Engineer: The target is CutA, a divalent-cation tolerance protein from Candidatus Verstraetearchaeota. Its sequence is: MYAVVFITVGSKDEAHRIAHELVNKGLAACINIIGGVESVFYWQGKIETAPEHLLIVKTTKDRLDLLVKRTKELHTYSVPEIIWFTLEGGLKEYLDWIKNSTERA

The binder is a 122-residue nanobody, starting as: QVQLVESGGGLVQAGGSLRLSCAASGRTSSIVYMAWFRRAPGKEREFVAAIYGSDGSTYYTDSVKGRFTISRDHAKNTVSLQMNSLRPEDTAVYYCAAERKDGRPRPASTSWGQGTRVTVSA

In silico complex, binder last:
Amino acid sequence: MYAVVFITVGSKDEAHRIAHELVNKGLAACINIIGGVESVFYWQGKIETAPEHLLIVKTTKDRLDLLVKRTKELHTYSVPEIIWFTLEGGLKEYLDWIKNSTERA
Amino acid sequence: QVQLVESGGGLVQAGGSLRLSCAASGRTSSIVYMAWFRRAPGKEREFVAAIYGSDGSTYYTDSVKGRFTISRDHAKNTVSLQMNSLRPEDTAVYYCAAERKDGRPRPASTSWGQGTRVTVSA
């Protein structure tokens, strides 16, 4: 079973560090780093905005527990956005590559 | 709050070495990582190195790998940056930074030192 994970981070440097760690440890096959994210959220009675980066992580479901644990250890937010969904399908050769790339963990 | 004090900057010739030190005080228990940044005249501040409290993992920007070493003394809440094989391009004000969790579900607080100047002459 394959998953796409969304992780938001507050800085480019942190985004790069988390992405490289997850790929290097075989917890993710590929991570897209998207800048230019502006987040709008409610906090302590007010609407706030903040610039962020979005990580789009491709991995397998059996790596998710370790991925979440390692991401939390590197993430600076008290409650980081780490959310995922299971892929309904995809190009078979690409999905096979995800599986092979995450078997290193 | 967290207060950060840098020391160890100065003038050095190319090929030389310097050791920067950063002492953290205050509410240090929430620090996720400590880092060094630098800013050369007319340039944006750039990341240099970081060390994580959780497992001591270290990270470096490519231009300093193999030359700079970040280390931490947990007992003294001190982070050091050993800078070897210095080049004129390393000339900058070096800032110590601490990234803290602050209870928010969004961006943490960054604490910054006042900076220490490093000048590397040809």
């Amino acid at each position: 079973m394959y998953a796409v994970v969304f992780i938001t981070v507050g800085s480019k440097d942190e985004a790069h560090r988390i992405a490289h760690e997850l790929v290097n440890k075989g917890l993710a096959a590929c991570i897209n780093i998207i800048g230019g994210v502006e987040s709008v959220f409610y906090w302590q009675g007010k609407i706030e905005t903040a610039p962020e980066h979005l990580l789009i992580v491709k991995t397998t479901k059996d790596r998710l527990d370790l991925l979440v644990k390692r991401t939390k250890e590197l993430h600076t937010y008290s409650v980081p956005e780490i959310i995922w969904f299971t892929l309904e399908g995809g190009l078979k050769e690409y999905l096979d590559w995800i599986k092979n790339s995450t078997e290193r963990a | 709050q967290v207060q950060l004090v840098e020391s160890g900057g100065g003038l050095v010739q190319a090929g030389g070495s310097l050791r920067l030190s950063c002492a953290a005080s205050g509410r240090t228990s929430s620090i996720v990582y400590m880092a060094w940044f630098r800013r050369a005249p007319g340039k944006e501040r750039e990341f240099v190195a970081a060390i994580y409290g959780s497992d001591g993992s270290t990270y470096y920007t490519d231009s300093v790998k193999g030359r700079f070493t970040i280390s931490r003394d947990h007992a003294k809440n001190t982070v050091s940056l050993q800078m070897n094989s210095l080049r004129p391009e390393d000339t900058a004000v070096y800032y110590c930074a601490a990234e803290r969790k602050d209870g928010r579900p969004r961006p943490a607080s960054t604490s910054w030192g006042q900076g220490t100047r490093v000048t590397v002459s040809a």

Which site are we discussing?

Analyst: It spans the target's helices around Arg17 and Leu74, strands carrying Phe41, Trp43 and Glu48, and the loop from His75 to Ser78. Every structure and binding effect here is computed, not measured. Nanobody numbering is simply sequential, and the starting design has no reliably predicted pose.

Engineer: Each step alters the current lead, the best binder so far. How do Tyr33Ile in CDR1 and Arg106Tyr in CDR3 affect binding?

Analyst: Unfavourably: predicted binding suffers. One loop loses an aromatic ring and the other trades a charge for one, but neither design is placed reliably enough to show why that matters.

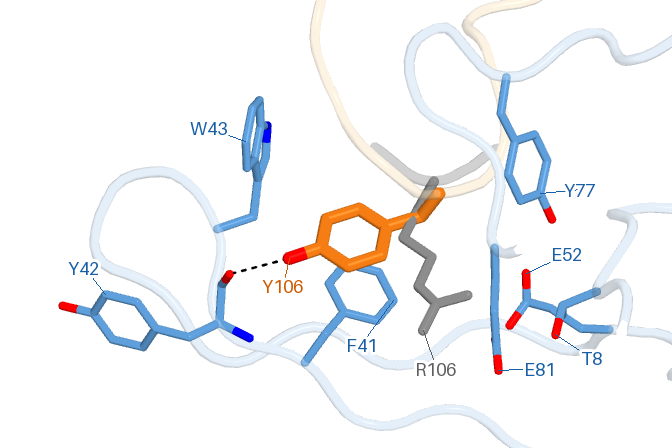
Arg106Tyr near target Phe41 and Glu52, with the old side chain gray, the new one orange and target residues blue. In every panel, a dashed line is a polar contact in that particular model; the text goes by what most predictions agree on, which may be fewer bonds.

Engineer: Are Arg104Lys and Arg106Tyr likely to reinforce the interaction?

Analyst: No, they are predicted to undermine it. CDR3 keeps one of these two positive charges, and its contacts remain uncertain.

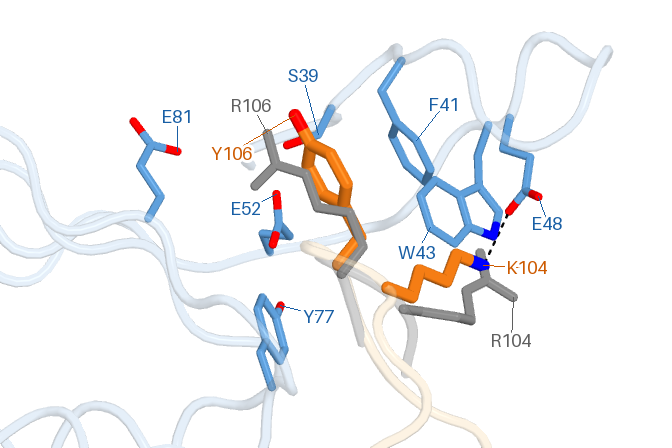
Arg104Lys and Arg106Tyr with target Trp43, Glu48 and Glu52.

Engineer: Do Arg104Asn and Ala108Gly make a better binder?

Analyst: No, a worse one, as modelled. CDR3 loses a charge and may become more flexible, though no dependable pose confirms a cause.

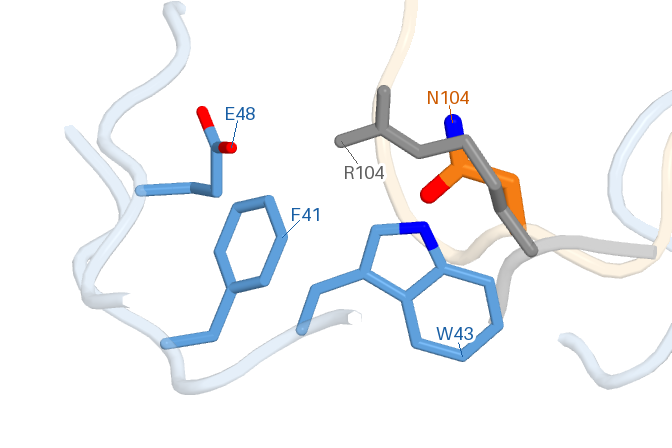
Arg104Asn beside target Phe41, Trp43 and Glu48.

Engineer: Characterise the effect of Tyr52Trp in CDR2 with Lys101Ser in CDR3.

Analyst: Unfavourable: binding is expected to suffer. A ring grows and a long, charged side chain becomes short and neutral, with no trustworthy contacts to interpret.

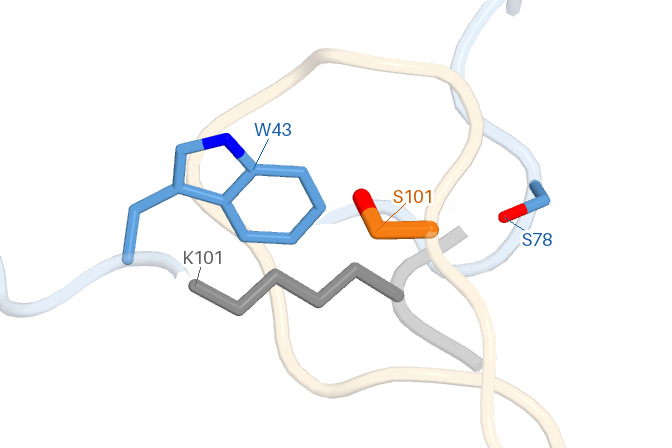
Lys101Ser near target Trp43 and Ser78, with the old binder laid onto the new pose.

Engineer: Would Gly103Lys and Arg106Gly reinforce the interaction?

Analyst: No, the prediction is a weaker one. They relocate a positive charge and a flexible point within CDR3, and the pose stays unresolved.

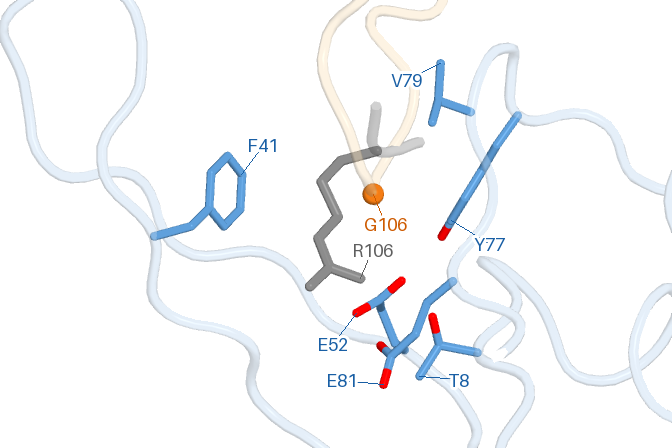
Arg106Gly with target Phe41, Glu52 and Glu81.

Engineer: Is the binder better with Arg104Asp and Pro107Gly in CDR3?

Analyst: No, it is predicted to be about the same, so the start remains the current lead. A credible pose does appear: Asp104 rests against target Trp43, while Gly107 grazes target Thr76 and Tyr77. Asp104 also sits near the target's Glu48, and repulsion between the acids may offset any gain.

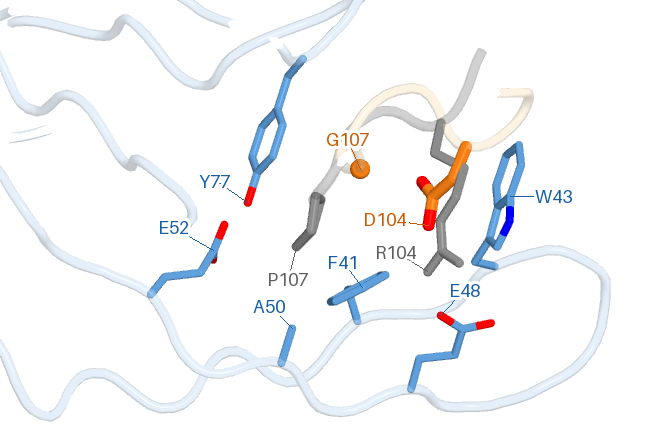
Arg104Asp and Pro107Gly near target Trp43, Glu48 and Tyr77.

Engineer: What is the effect of Tyr52Trp paired with Pro105Val?

Analyst: Unfavourable: computed binding suffers. CDR2 gains bulk and CDR3 loses proline's backbone constraint, but without a settled pose neither can be blamed.

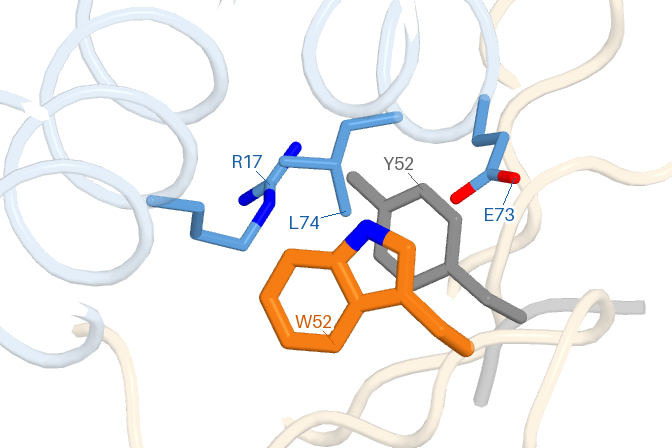
Tyr52Trp beside target Arg17, Glu73 and Leu74.

Engineer: Are Arg100Asp and Lys101Arg likely to strengthen the interaction?

Analyst: No, they are expected to weaken it. A charge reversal accompanies a conservative swap in CDR3, and there are no reliable contacts to separate their effects.

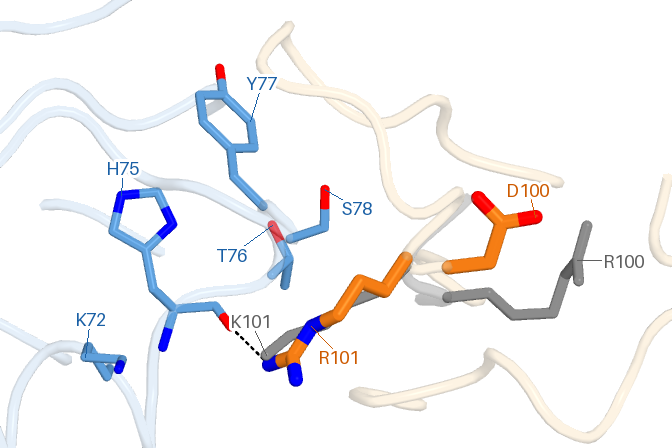
Arg100Asp and Lys101Arg near target Lys72 and His75 through Ser78.

Engineer: Do Asp55Tyr and Tyr59Glu improve the binder?

Analyst: No, they make it worse in the prediction. An acid and an aromatic ring effectively change places in CDR2; what either touches is unclear.

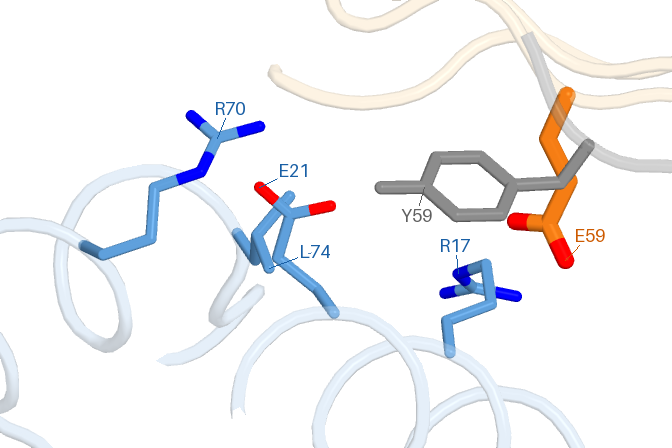
Tyr59Glu with target Arg17, Glu21, Arg70 and Leu74.

Engineer: How would you characterise Tyr59Gln with Arg104Met?

Analyst: Unfavourable: modelled binding declines. CDR2 loses a ring and CDR3 a charge, but the placement is too uncertain to explain the result.

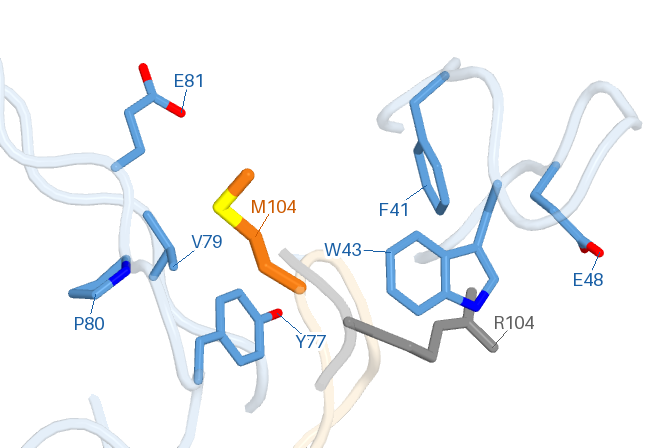
Arg104Met near target Phe41, Trp43 and Glu48.

Engineer: Is the interaction likely to be reinforced by Gly53Met and Tyr59Phe in CDR2?

Analyst: Yes, it is predicted to be, and this becomes the current lead. The binder now has a defined pose, with Phe59 against the target's Arg17 and Leu74. A ring without a hydroxyl plausibly suits leucine and the hydrocarbon stem of arginine. Met53 makes no consistent target contact, but replacing glycine could shape the loop, so neither substitution earns sole credit.

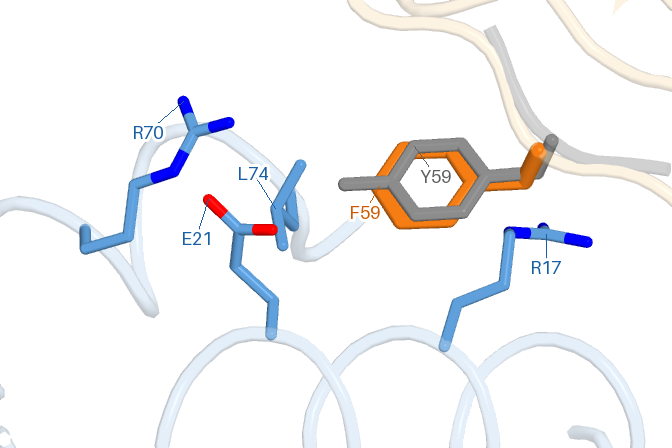
Tyr59Phe with target Arg17, Glu21, Arg70 and Leu74.

Engineer: Do Arg104Lys and Pro107His in CDR3 make that a better binder?

Analyst: Yes, a far better one by prediction, and both carry forward. Arg104 lies against target Trp43 and hydrogen bonds through its backbone to target Ser78. Lys104 keeps the packing and exchanges those bonds for a salt bridge with target Glu48. His107, like the proline, only brushes the target's loop.

Elsewhere, binder Arg106 gains a hydrogen bond to target Thr8. Target Glu14 loses its packing with binder Tyr33, but also its like-charge neighbour, binder Glu99. Better charge matching across the interface may explain the gain.

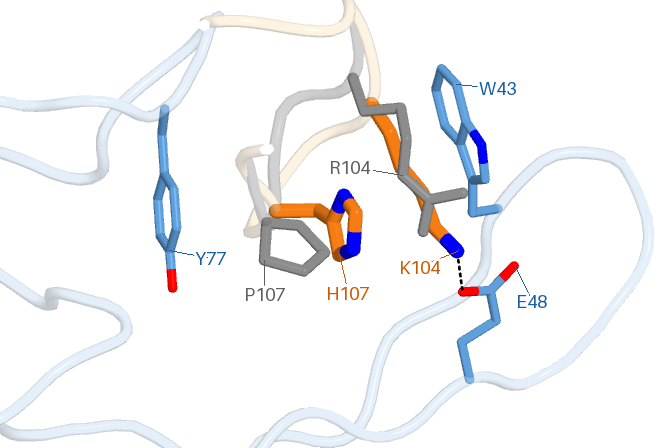
Arg104Lys and Pro107His beside target Trp43, Glu48 and Tyr77.

Engineer: What do Tyr33Asn and Phe59Trp do to binding?

Analyst: They are unfavourable: predicted binding suffers. Tyr33 hydrogen bonds to target Arg17 and packs against it and Thr76, whereas the shorter Asn33 scarcely reaches either. Trp59 retains Phe59's contacts with target Arg17 and Glu21 but loses Leu74. Binder Glu99 gains a salt bridge to target Arg17 while approaching the like-charged Glu14. The lost packing may outweigh that bridge.

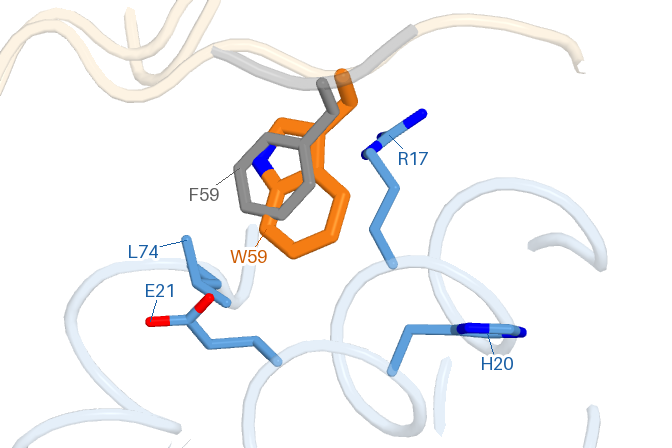
Phe59Trp near target Arg17, His20, Glu21 and Leu74.

Engineer: Would Lys101Arg and Lys104Arg reinforce the interaction?

Analyst: Yes, the modelled interaction strengthens, making this the current lead. Lys101 rests on target Thr76 and Tyr77. Arg101 extends that packing to Ser78 and hydrogen bonds to the target backbone at Lys72, His75 and Tyr77, as suits a group with several donors. The restored Arg104 keeps the bridge to target Glu48 but leaves Trp43.

Binder framework residue Phe47 gains contact with target Arg17, while binder Tyr33 loses its bond to Arg17 and binder Glu99 leaves target Thr76. Arg101's bonds are a plausible cause, though not an isolated one: the same substitution fares worse alongside Arg100Asp in the starting design.

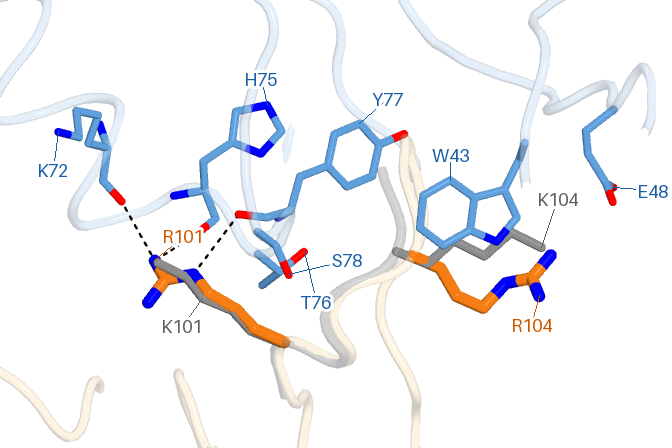
Lys101Arg and Lys104Arg with target Glu48, Lys72, His75 and Tyr77.

Engineer: Do Gly103Tyr and His107Leu give a better binder?

Analyst: No, a worse one is predicted. Gly103's backbone hydrogen bond to target Ser78 disappears, and Tyr103 merely skims target Trp43. Leu107, like histidine, makes only glancing contacts. Binder Arg104 gains packing on target Trp43, and binder Pro105 moves from target Phe41 to pack and hydrogen bond with Val79. However, binder Arg101 loses its bonds to target Lys72 and Tyr77, suggesting a costly rearrangement of CDR3.

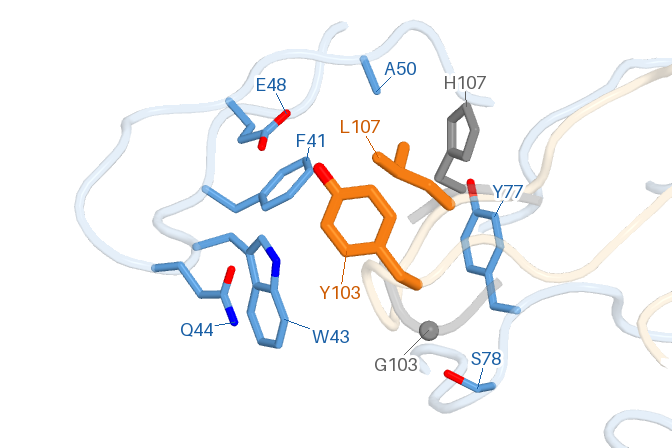
Gly103Tyr and His107Leu near target Trp43, Glu48, Tyr77 and Ser78.

Engineer: Characterise the effect of Arg104Asn with Ala108Leu.

Analyst: Strongly unfavourable: computed binding suffers greatly. Asn104 touches target Trp43 but offers Glu48 a hydrogen bond in place of a salt bridge. Ala108 sits on target Thr76, whereas the larger Leu108 meets Gly10, Ser11 and Tyr77. Despite new contacts elsewhere, binder Arg101 loses its bond to target Lys72 and both its bond and packing with Tyr77. Lost charge pairing and a displaced loop could both contribute.

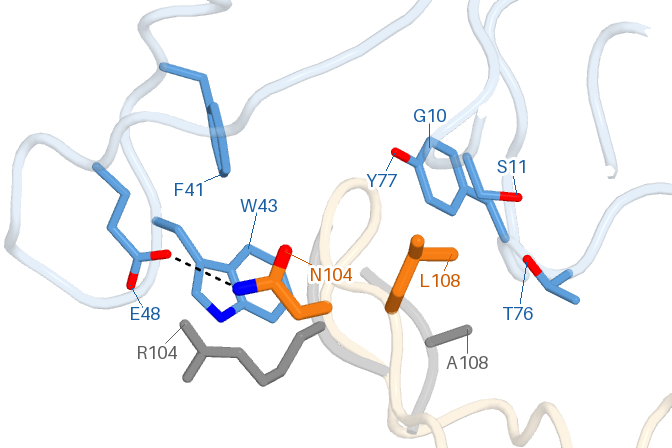
Arg104Asn and Ala108Leu with target Gly10, Ser11, Glu48 and Thr76.

Engineer: Are Arg100Gly and Arg101Ser likely to reinforce the interaction?

Analyst: No, they are predicted to undermine it. Position 100 hardly meets target Thr76 either way. Ser101 keeps only the contact with target Ser78, apparently too short to make arginine's bonds to the target backbone. Binder Tyr33 regains its bond to target Arg17, but binder Tyr52, Gly103 and Ala108 each lose a contact.

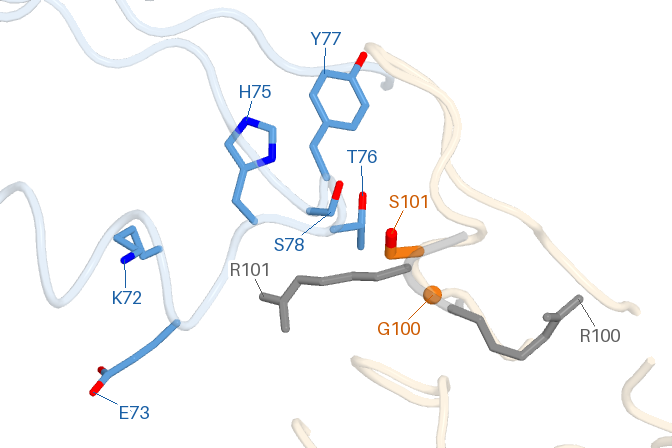
Arg100Gly and Arg101Ser beside target Lys72 and His75 through Ser78.

Engineer: Is the binder better with Phe59Ser and Arg100Thr?

Analyst: No, it is predicted to be far worse. Phe59 covers target Arg17, Glu21 and Leu74, while Ser59 just grazes Arg17. Position 100 stays peripheral. Binder Phe47 leaves target Asp13 and Arg17, and binder Tyr52 loses its bond to the target's Leu74 backbone, although binder Tyr33 and Glu99 gain contacts. This suggests the ring supports its neighbours too, but Thr100 may share the blame.

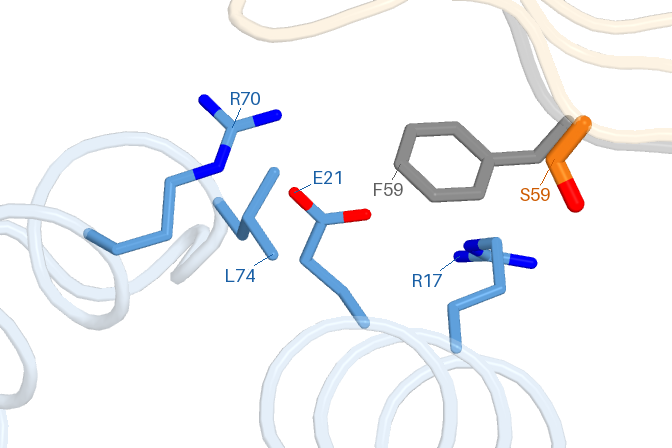
Phe59Ser with target Arg17, Glu21, Arg70 and Leu74.

Engineer: Which design comes out best overall?

Analyst: The one carrying Gly53Met, Tyr59Phe, Lys101Arg and Pro107His, with position 104 back to arginine. It is predicted to bind far better than the start, through a confidently modelled interface. Its sequence is: QVQLVESGGGLVQAGGSLRLSCAASGRTSSIVYMAWFRRAPGKEREFVAAIYMSDGSTFYTDSVKGRFTISRDHAKNTVSLQMNSLRPEDTAVYYCAAERRDGRPRHASTSWGQGTRVTVSA

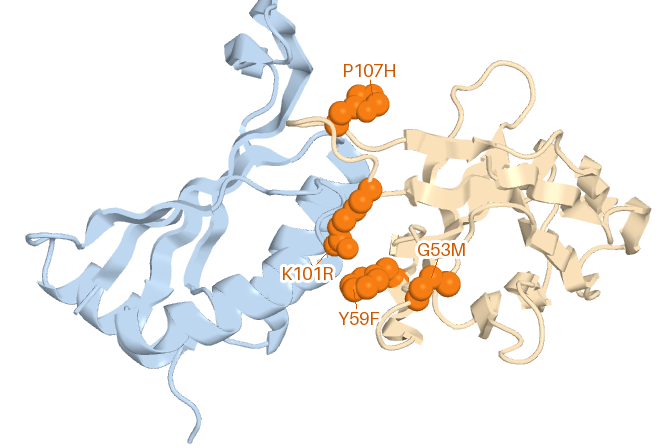
The whole final complex, with the target pale blue, the binder pale orange and side chains that differ from the start as orange spheres.

Engineer: What does this target want from a binder?

Analyst: The predictions favour aromatic rings against its helices: binder Phe59 over target Arg17, Glu21 and Leu74, supported by binder Tyr33, Phe47 and Tyr52. Nearby, binder Asp55 and Ser57 make polar contacts with target Arg70.

At the target's loop, they favour a long hydrogen bond donor, Arg101, with small residues at binder positions 103 and 108. On the strands, they favour positive charges facing acids, with binder Arg104 at target Glu48 and binder Arg106 at target Glu52 and Glu81, while binder Pro105 rests on target Phe41 and Trp43.

They disfavour shrinking positions 33, 59 or 101, tryptophan at 52 or 59, added bulk at 103 or 108, and giving up those salt bridges. Every substitution comes paired with another, so these preferences for single positions remain inferences.